# Mutating a minibinder against a DnaB-like helicase N-terminal domain

The target is the DnaB-like helicase N-terminal domain-containing protein from unclassified Novosphingobium.

Target sequence: MSEAPSSMLGNIEAEAALLGTLLMDNGAIEAAADRLTGPDFIEPLHGRIFEAITRESALGRSVSPITIKPHFTDDPAMQALGGTAYLMRLASDGHTLIA

Starting binder sequence: SLEAMEEEMLRDFTAAKSPEEKIDVYAEYAIDRWEELGIPGNEEERERRRRLLRELRRRRRAWRQ

Every structure here, and every gain, loss or lack of change, is a computed estimate rather than a measurement.

## F13→L / K22→L / I23→Q

The mutant F13→L/K22→L/I23→Q is predicted to bind much worse than the parent sequence, which stays in place. In the parent, F13 on binder helix 1 rests against target A14, A17 and L18. On helix 2, I23 sits among target L18, A28, A31, A32 and R35, while K22 only grazes L18 and L97. The mutant can't be placed on the target with confidence, so its new contacts are unreadable. Polar Q23 probably suits that mostly greasy pocket poorly, but the three mutations can't be separated.

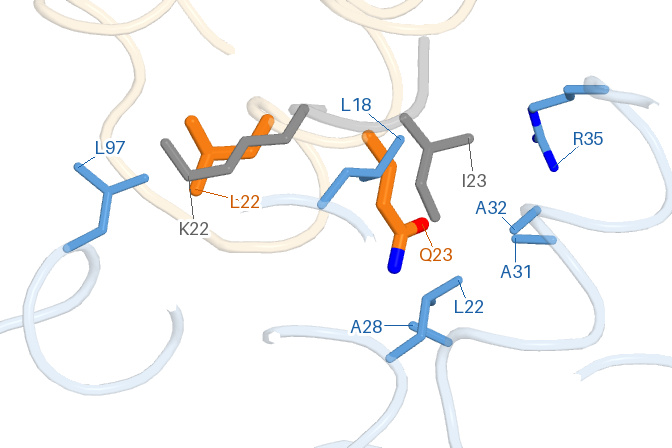
I23→Q and K22→L laid onto the earlier design's pose, near target L18, A28, A31, A32 and R35, with the old side chains in gray, the new ones in orange and the target's residues in blue. The close-ups each come from a single predicted structure, whose polar contacts are dashed; the discussion ignores those that don't recur across predictions.

## E6→H / L10→V / W34→Y

Predicted binding is reduced for E6→H/L10→V/W34→Y, and the parent sequence is kept. E6, on helix 1, hydrogen-bonds to the backbone of target N11. H6 still touches N11 and hydrogen-bonds to it, but not to its backbone, and it also reaches target G10. V10 loses the steady contact that L10 had with G10. On helix 2, Y34 keeps W34's hydrogen bond to target D40 and rests against it too. The losses are all on helix 1, so the cost may lie there.

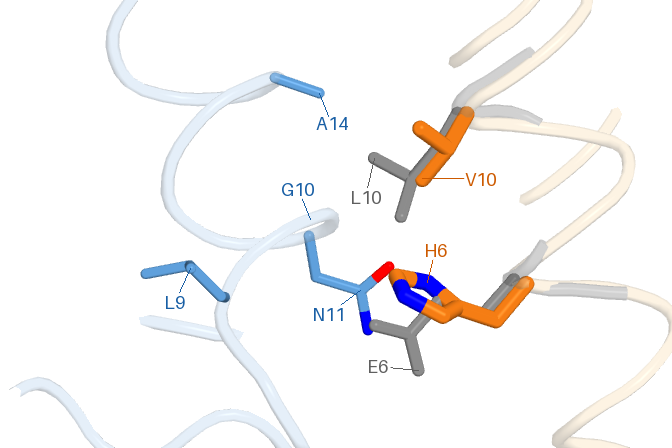
E6→H and L10→V beside target L9, G10, N11 and A14.

## F13→H / R33→F

F13→H/R33→F is predicted to bind much worse, so the parent sequence stands. F13 touches target A14, A17 and L18; R33, further along on helix 2, lies against target I42. No trustworthy placement comes out for the mutant, which leaves both new side chains without readable contacts. Histidine is more polar than phenylalanine, a likely handicap beside alanines and a leucine, though R33→F may contribute as well.

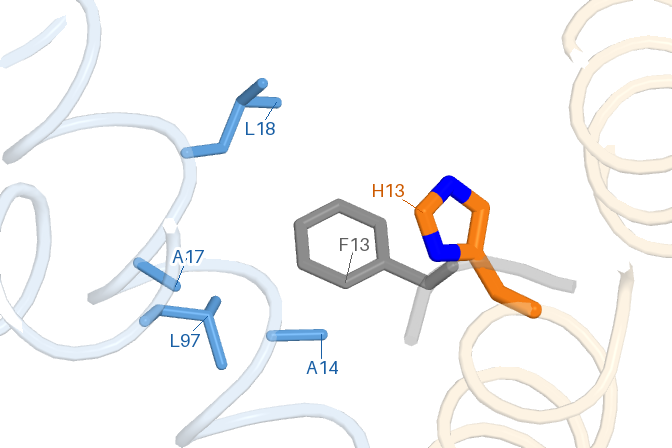
F13→H laid onto the earlier design's pose, near target A14, A17, L18 and L97.

## E6→M / F13→L / L53→A

With E6→M/F13→L/L53→A, predicted binding is much reduced and the parent sequence is retained. The mutations affect E6 and its hydrogen bond to the backbone of target N11, F13 and its contacts with A14, A17 and L18, and L53 on helix 3, which leans on target R35. The model again gives no reliable pose. Leucine is greasy but smaller than phenylalanine, so it may fill the space at position 13 less well; the shares of the other two are unknown.

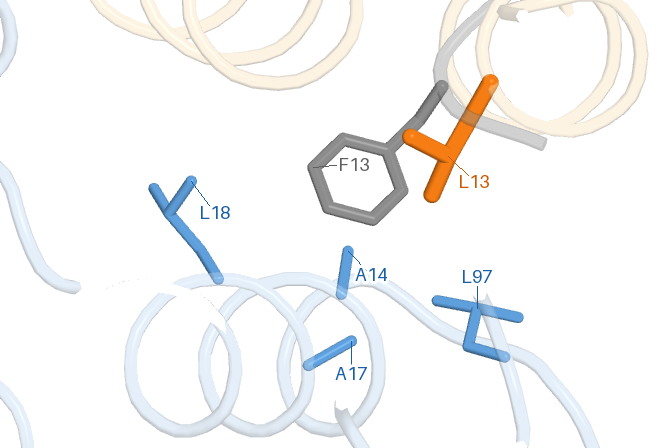
F13→L laid onto the earlier design's pose, near target A14, A17, L18 and L97.

## L10→T

Predicted binding is essentially unchanged for L10→T, and the parent sequence remains. L10 on helix 1 touches target G10. T10 keeps that contact, adds target L9, and gains a hydrogen bond to the backbone of L9. The extra bond may simply be offset by the greasy surface given up when leucine becomes threonine.

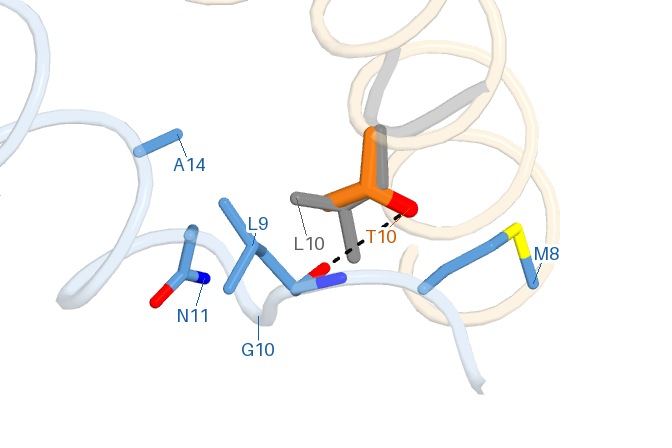
L10→T beside target M8, L9, G10, N11 and A14.

## K22→M

K22→M is predicted to bind better than the parent sequence and becomes the new parent. On helix 2, K22 has only slight contact with target L18 and L97. M22's contact is also light, but it falls on A17, L18 and T21. Elsewhere, binder R49 loses its hydrogen bond to the backbone of target R35, yet the prediction still improves. An uncharged, greasy side chain probably suits the neighborhood of A17 and L18 better than a charged one. As the only mutation here, it gets the credit.

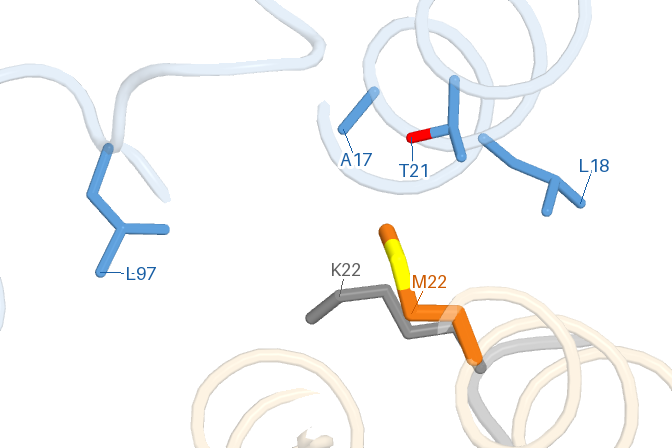
K22→M beside target A17, L18, T21 and L97.

## E6→K / W34→H / G41→K

Made on the M22 parent, E6→K/W34→H/G41→K leaves predicted binding about the same, so nothing is carried forward. K6 still rests against target N11 but loses E6's hydrogen bond to the N11 backbone. On helix 2, W34 has no steady contact in this parent, whereas H34 settles against target D40. Position 41, in a loop, touches nothing before or after. The new contact at D40 may make up for the lost hydrogen bond.

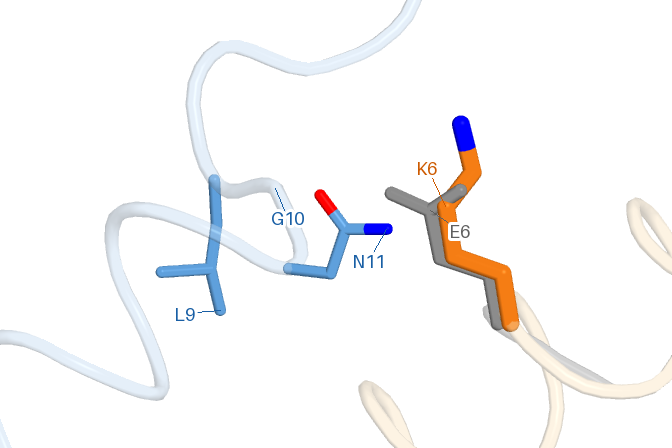
E6→K beside target L9, G10 and N11.

## F13→K / D24→Q / Y26→R

The mutant F13→K/D24→Q/Y26→R is predicted to bind much worse, and the parent sequence stays. It alters three contact positions at once: F13 against target A14, A17 and L18; D24 on helix 2, in a salt bridge with target R35; and Y26, also on helix 2, which touches A14, E15 and L18 and hydrogen-bonds to E15. The resulting pose is too uncertain to interpret. K13 would bring a charge to a mostly greasy patch, a probable penalty, but the other two mutations may matter just as much.

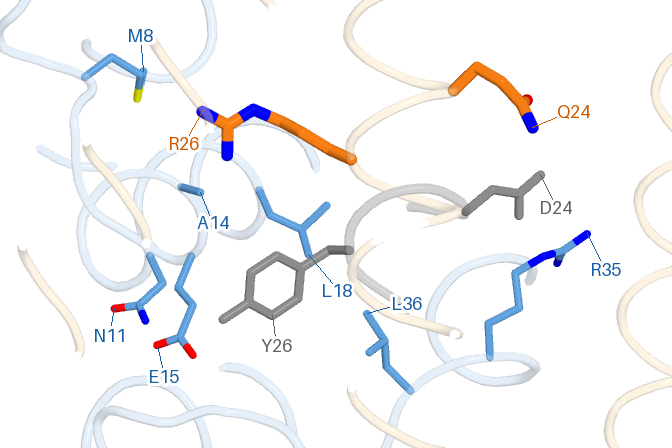
Y26→R and D24→Q laid onto the earlier design's pose, near target A14, E15, L18, R35 and L36.

## L10→P / A27→S / L37→N

For L10→P/A27→S/L37→N, predicted binding drops sharply, leaving the parent sequence as it was. L10 touches target L9 and G10 in this parent, and A27 on helix 2 sits against target R35 and L36. L37, at the end of helix 2, has no steady target contact. The model can't settle on a placement for the mutant. Proline tends to disrupt helices, so P10 is a reasonable suspect, though not an isolated one.

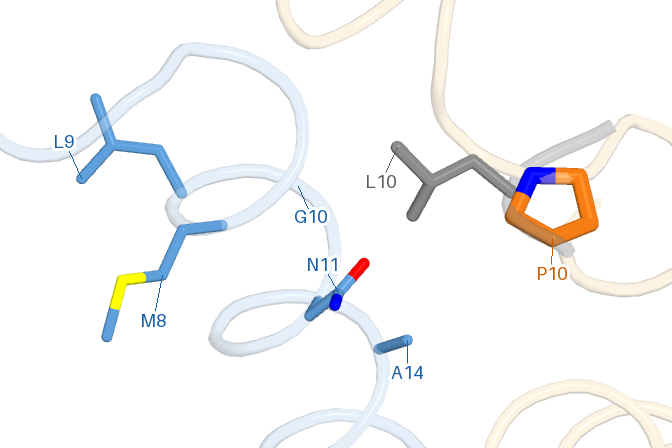
L10→P beside target M8, L9, G10, N11 and A14.

## L10→V

L10→V on its own is predicted to bind about as well as the parent sequence, which is kept. V10 touches the same two target residues as L10 did, L9 and G10. Both side chains are greasy, and the slightly smaller valine apparently does the same job on this part of helix 1.

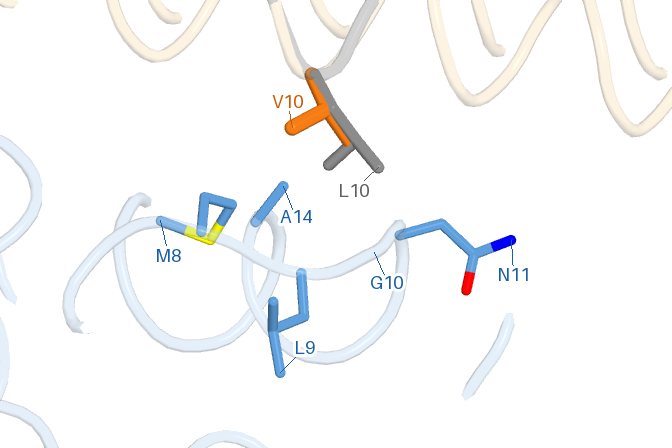
L10→V beside target M8, L9, G10, N11 and A14.

## E6→N / R33→V / R49→K

E6→N/R33→V/R49→K is predicted to bind worse, and the parent sequence holds. N6 exchanges E6's contacts with target N11 for a hydrogen bond to the backbone of target S7. V33 loses R33's contact with target I42, perhaps because valine is much shorter. On helix 3, R49 only brushes target D40, while K49 forms a salt bridge with it. Y26 also gains contact with target L36, and L10 loses L9. The gains evidently don't cover the losses in the prediction.

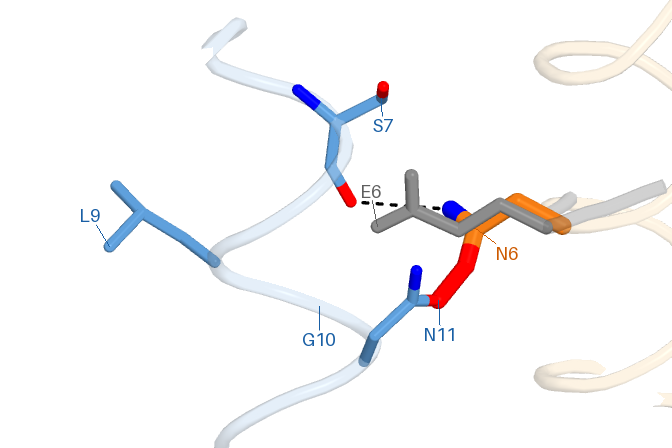
E6→N beside target S7, L9, G10 and N11.

## W34→H

Tested alone, W34→H leaves predicted binding unchanged, so the parent sequence continues. W34 on helix 2 has no steady target contact in this parent, and H34 only grazes target P39 and D40. Contact that slight probably adds little.

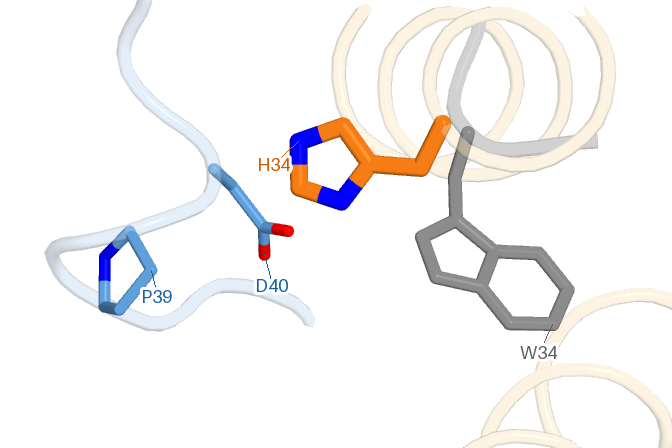
W34→H beside target P39 and D40.

## L10→V / R50→L

The double mutant L10→V/R50→L shows no real change in predicted binding, and the parent sequence is kept. V10 again touches target L9 and G10, just as L10 does. R50 on helix 3 has no steady target contact, and neither does L50. With the interface effectively the same, a flat result is what one would expect.

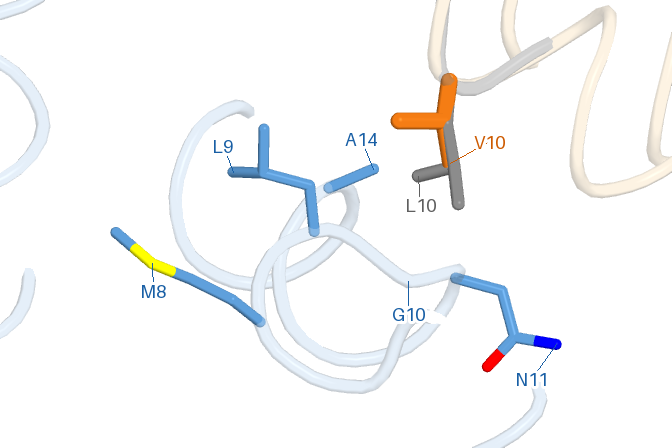
L10→V beside target M8, L9, G10, N11 and A14.

## L10→V / W34→H / R61→E

Predicted binding is improved by L10→V/W34→H/R61→E, and all three mutations join M22 in the new parent. V10 keeps L10's contacts with target L9 and G10, and H34 lightly touches P39 and D40. Position 61, on helix 3, has no steady target contact as arginine or as glutamate. The first two mutations are each neutral alone, so the gain comes either from R61→E or from the combination. The contacts don't show which.

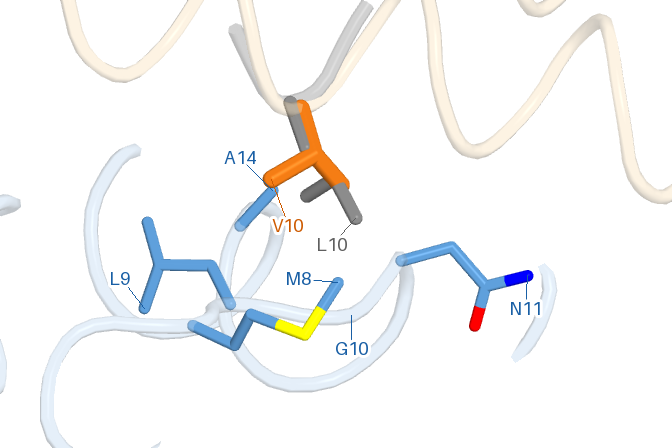
L10→V beside target M8, L9, G10, N11 and A14.

## E6→L / A16→D / M22→S

E6→L/A16→D/M22→S is predicted to bind far worse than the new parent sequence, which stays. E6 hydrogen-bonds to the backbone of target N11, A16 in the loop after helix 1 skims target H95, and M22 lies against target L18, T21 and H95. The mutant's pose can't be trusted. Serine is small and polar, so it probably can't replace methionine's greasy contact, but E6→L and A16→D are changed too.

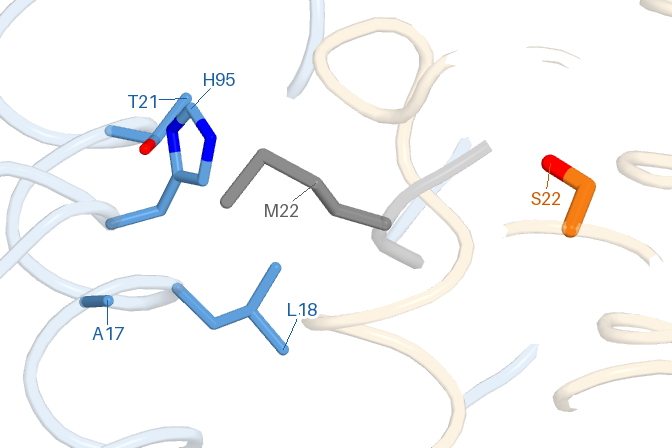
M22→S laid onto the earlier design's pose, near target A17, L18, T21 and H95.

## D32→L / W63→R

D32→L/W63→R is predicted to bind better, and both mutations are carried into the new parent. Neither position, 32 on helix 2 or 63 on helix 3, has a steady target contact before or after. The one listed change is a loss: R49's salt bridge with target D40 disappears. The contacts therefore don't explain the gain, and the two mutations can't be ranked against each other.

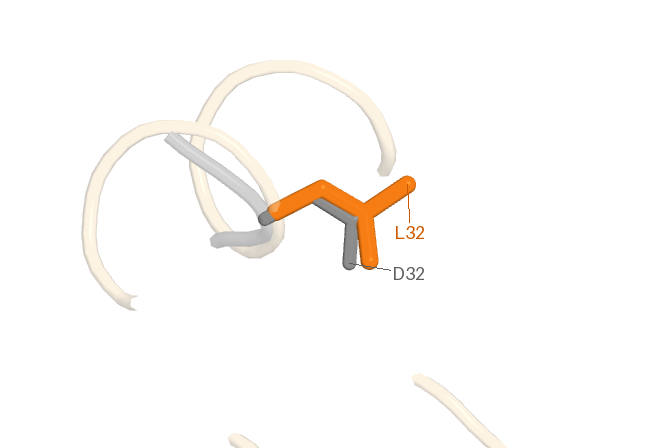
D32→L, with no target residue close enough to be drawn.

## E6→K / E36→K

With E6→K/E36→K, predicted binding is reduced, so the parent sequence remains. K6 still touches target N11 but loses the hydrogen bond to its backbone. Position 36 on helix 2 makes no steady contact in either form, and R49 regains its salt bridge with target D40. Swapping two negative charges for positive ones may be unhelpful here. E6→K was also part of a neutral mutant, so the blame can't be pinned on it.

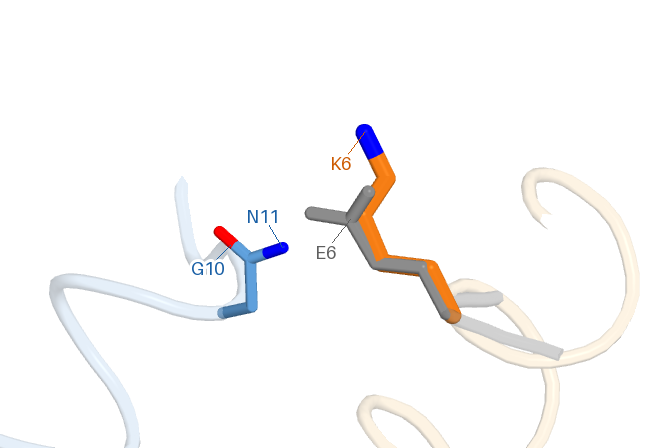
E6→K beside target G10 and N11.

## Y29→S / R33→N

Y29→S/R33→N is predicted to bind much worse, and the parent sequence is kept. Y29 on helix 2 touches target N11 and hydrogen-bonds to it; S29 has no steady contact. R33 hydrogen-bonds to the backbone of target D40 and rests on I42, while N33 just skims M8 and I42. The damage spreads, as E6 and M9 also lose their contacts with N11. New contacts from P19 to target A28 and from Y26 to L36 don't compensate. Both replacements are smaller, which probably leaves them short of the target.

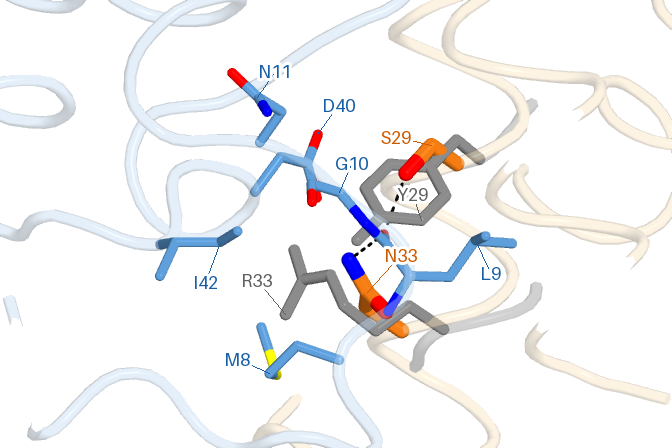
R33→N and Y29→S beside target M8, G10, N11, D40 and I42.

## M22→H / D24→Y

The mutant M22→H/D24→Y is predicted to bind worse, so the parent sequence stands. M22 touches target T21, whereas H22 only glances off L18. D24 forms a salt bridge with target R35; Y24 still lies against R35 but has no negative charge to pair with it, a likely part of the cost. R49 regains its salt bridge with target D40, without rescuing the prediction.

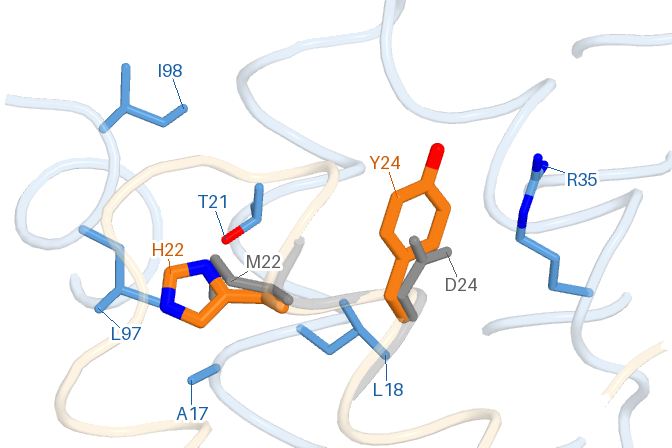
M22→H and D24→Y beside target A17, L18, T21, R35 and L97.

## The best design

The best design overall is the D32→L/W63→R mutant, which also carries K22→M, L10→V, W34→H and R61→E. It is predicted to bind much better than the starting sequence.

Final binder sequence: SLEAMEEEMVRDFTAAKSPEEMIDVYAEYAILRHEELGIPGNEEERERRRRLLRELRRRREARRQ

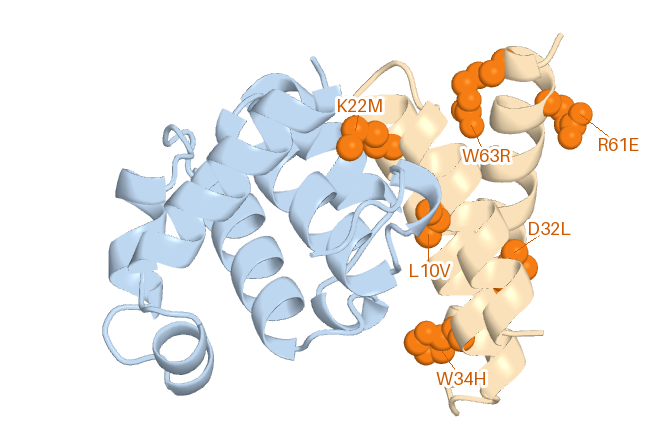
The whole final complex, with the target in pale blue, the binder in pale orange and the side chains that differ from the start as orange spheres.

## What this target wants from a binder

The predictions favor a greasy center with polar and charged contacts around it. Position 13 faces target A14, A17 and L18, and phenylalanine is the residue to keep: every mutant with leucine, histidine or lysine there does much worse, though always alongside other mutations. I23 fills a neighboring greasy pocket, and its one replacement, glutamine, appears in a failed trio. At position 22, methionine is clearly favored over lysine; serine and histidine appear only in losing combinations.

Around that center, the predictions favor keeping Y29 and E6 at target N11, Y26 at E15, D24 opposite R35, and R33 near D40 and I42. The evidence is weakest for E6, since lysine there appears in both a neutral and a worse mutant. Position 10 is forgiving: valine and threonine match leucine, while proline is best avoided on a helix. Position 34 accepts histidine as readily as tryptophan.

Contacts aren't the whole story. Two of the three predicted gains include mutations at positions 32, 61 and 63, which don't steadily touch the target. Such positions are worth testing, ideally one at a time, because here their separate effects remain unknown.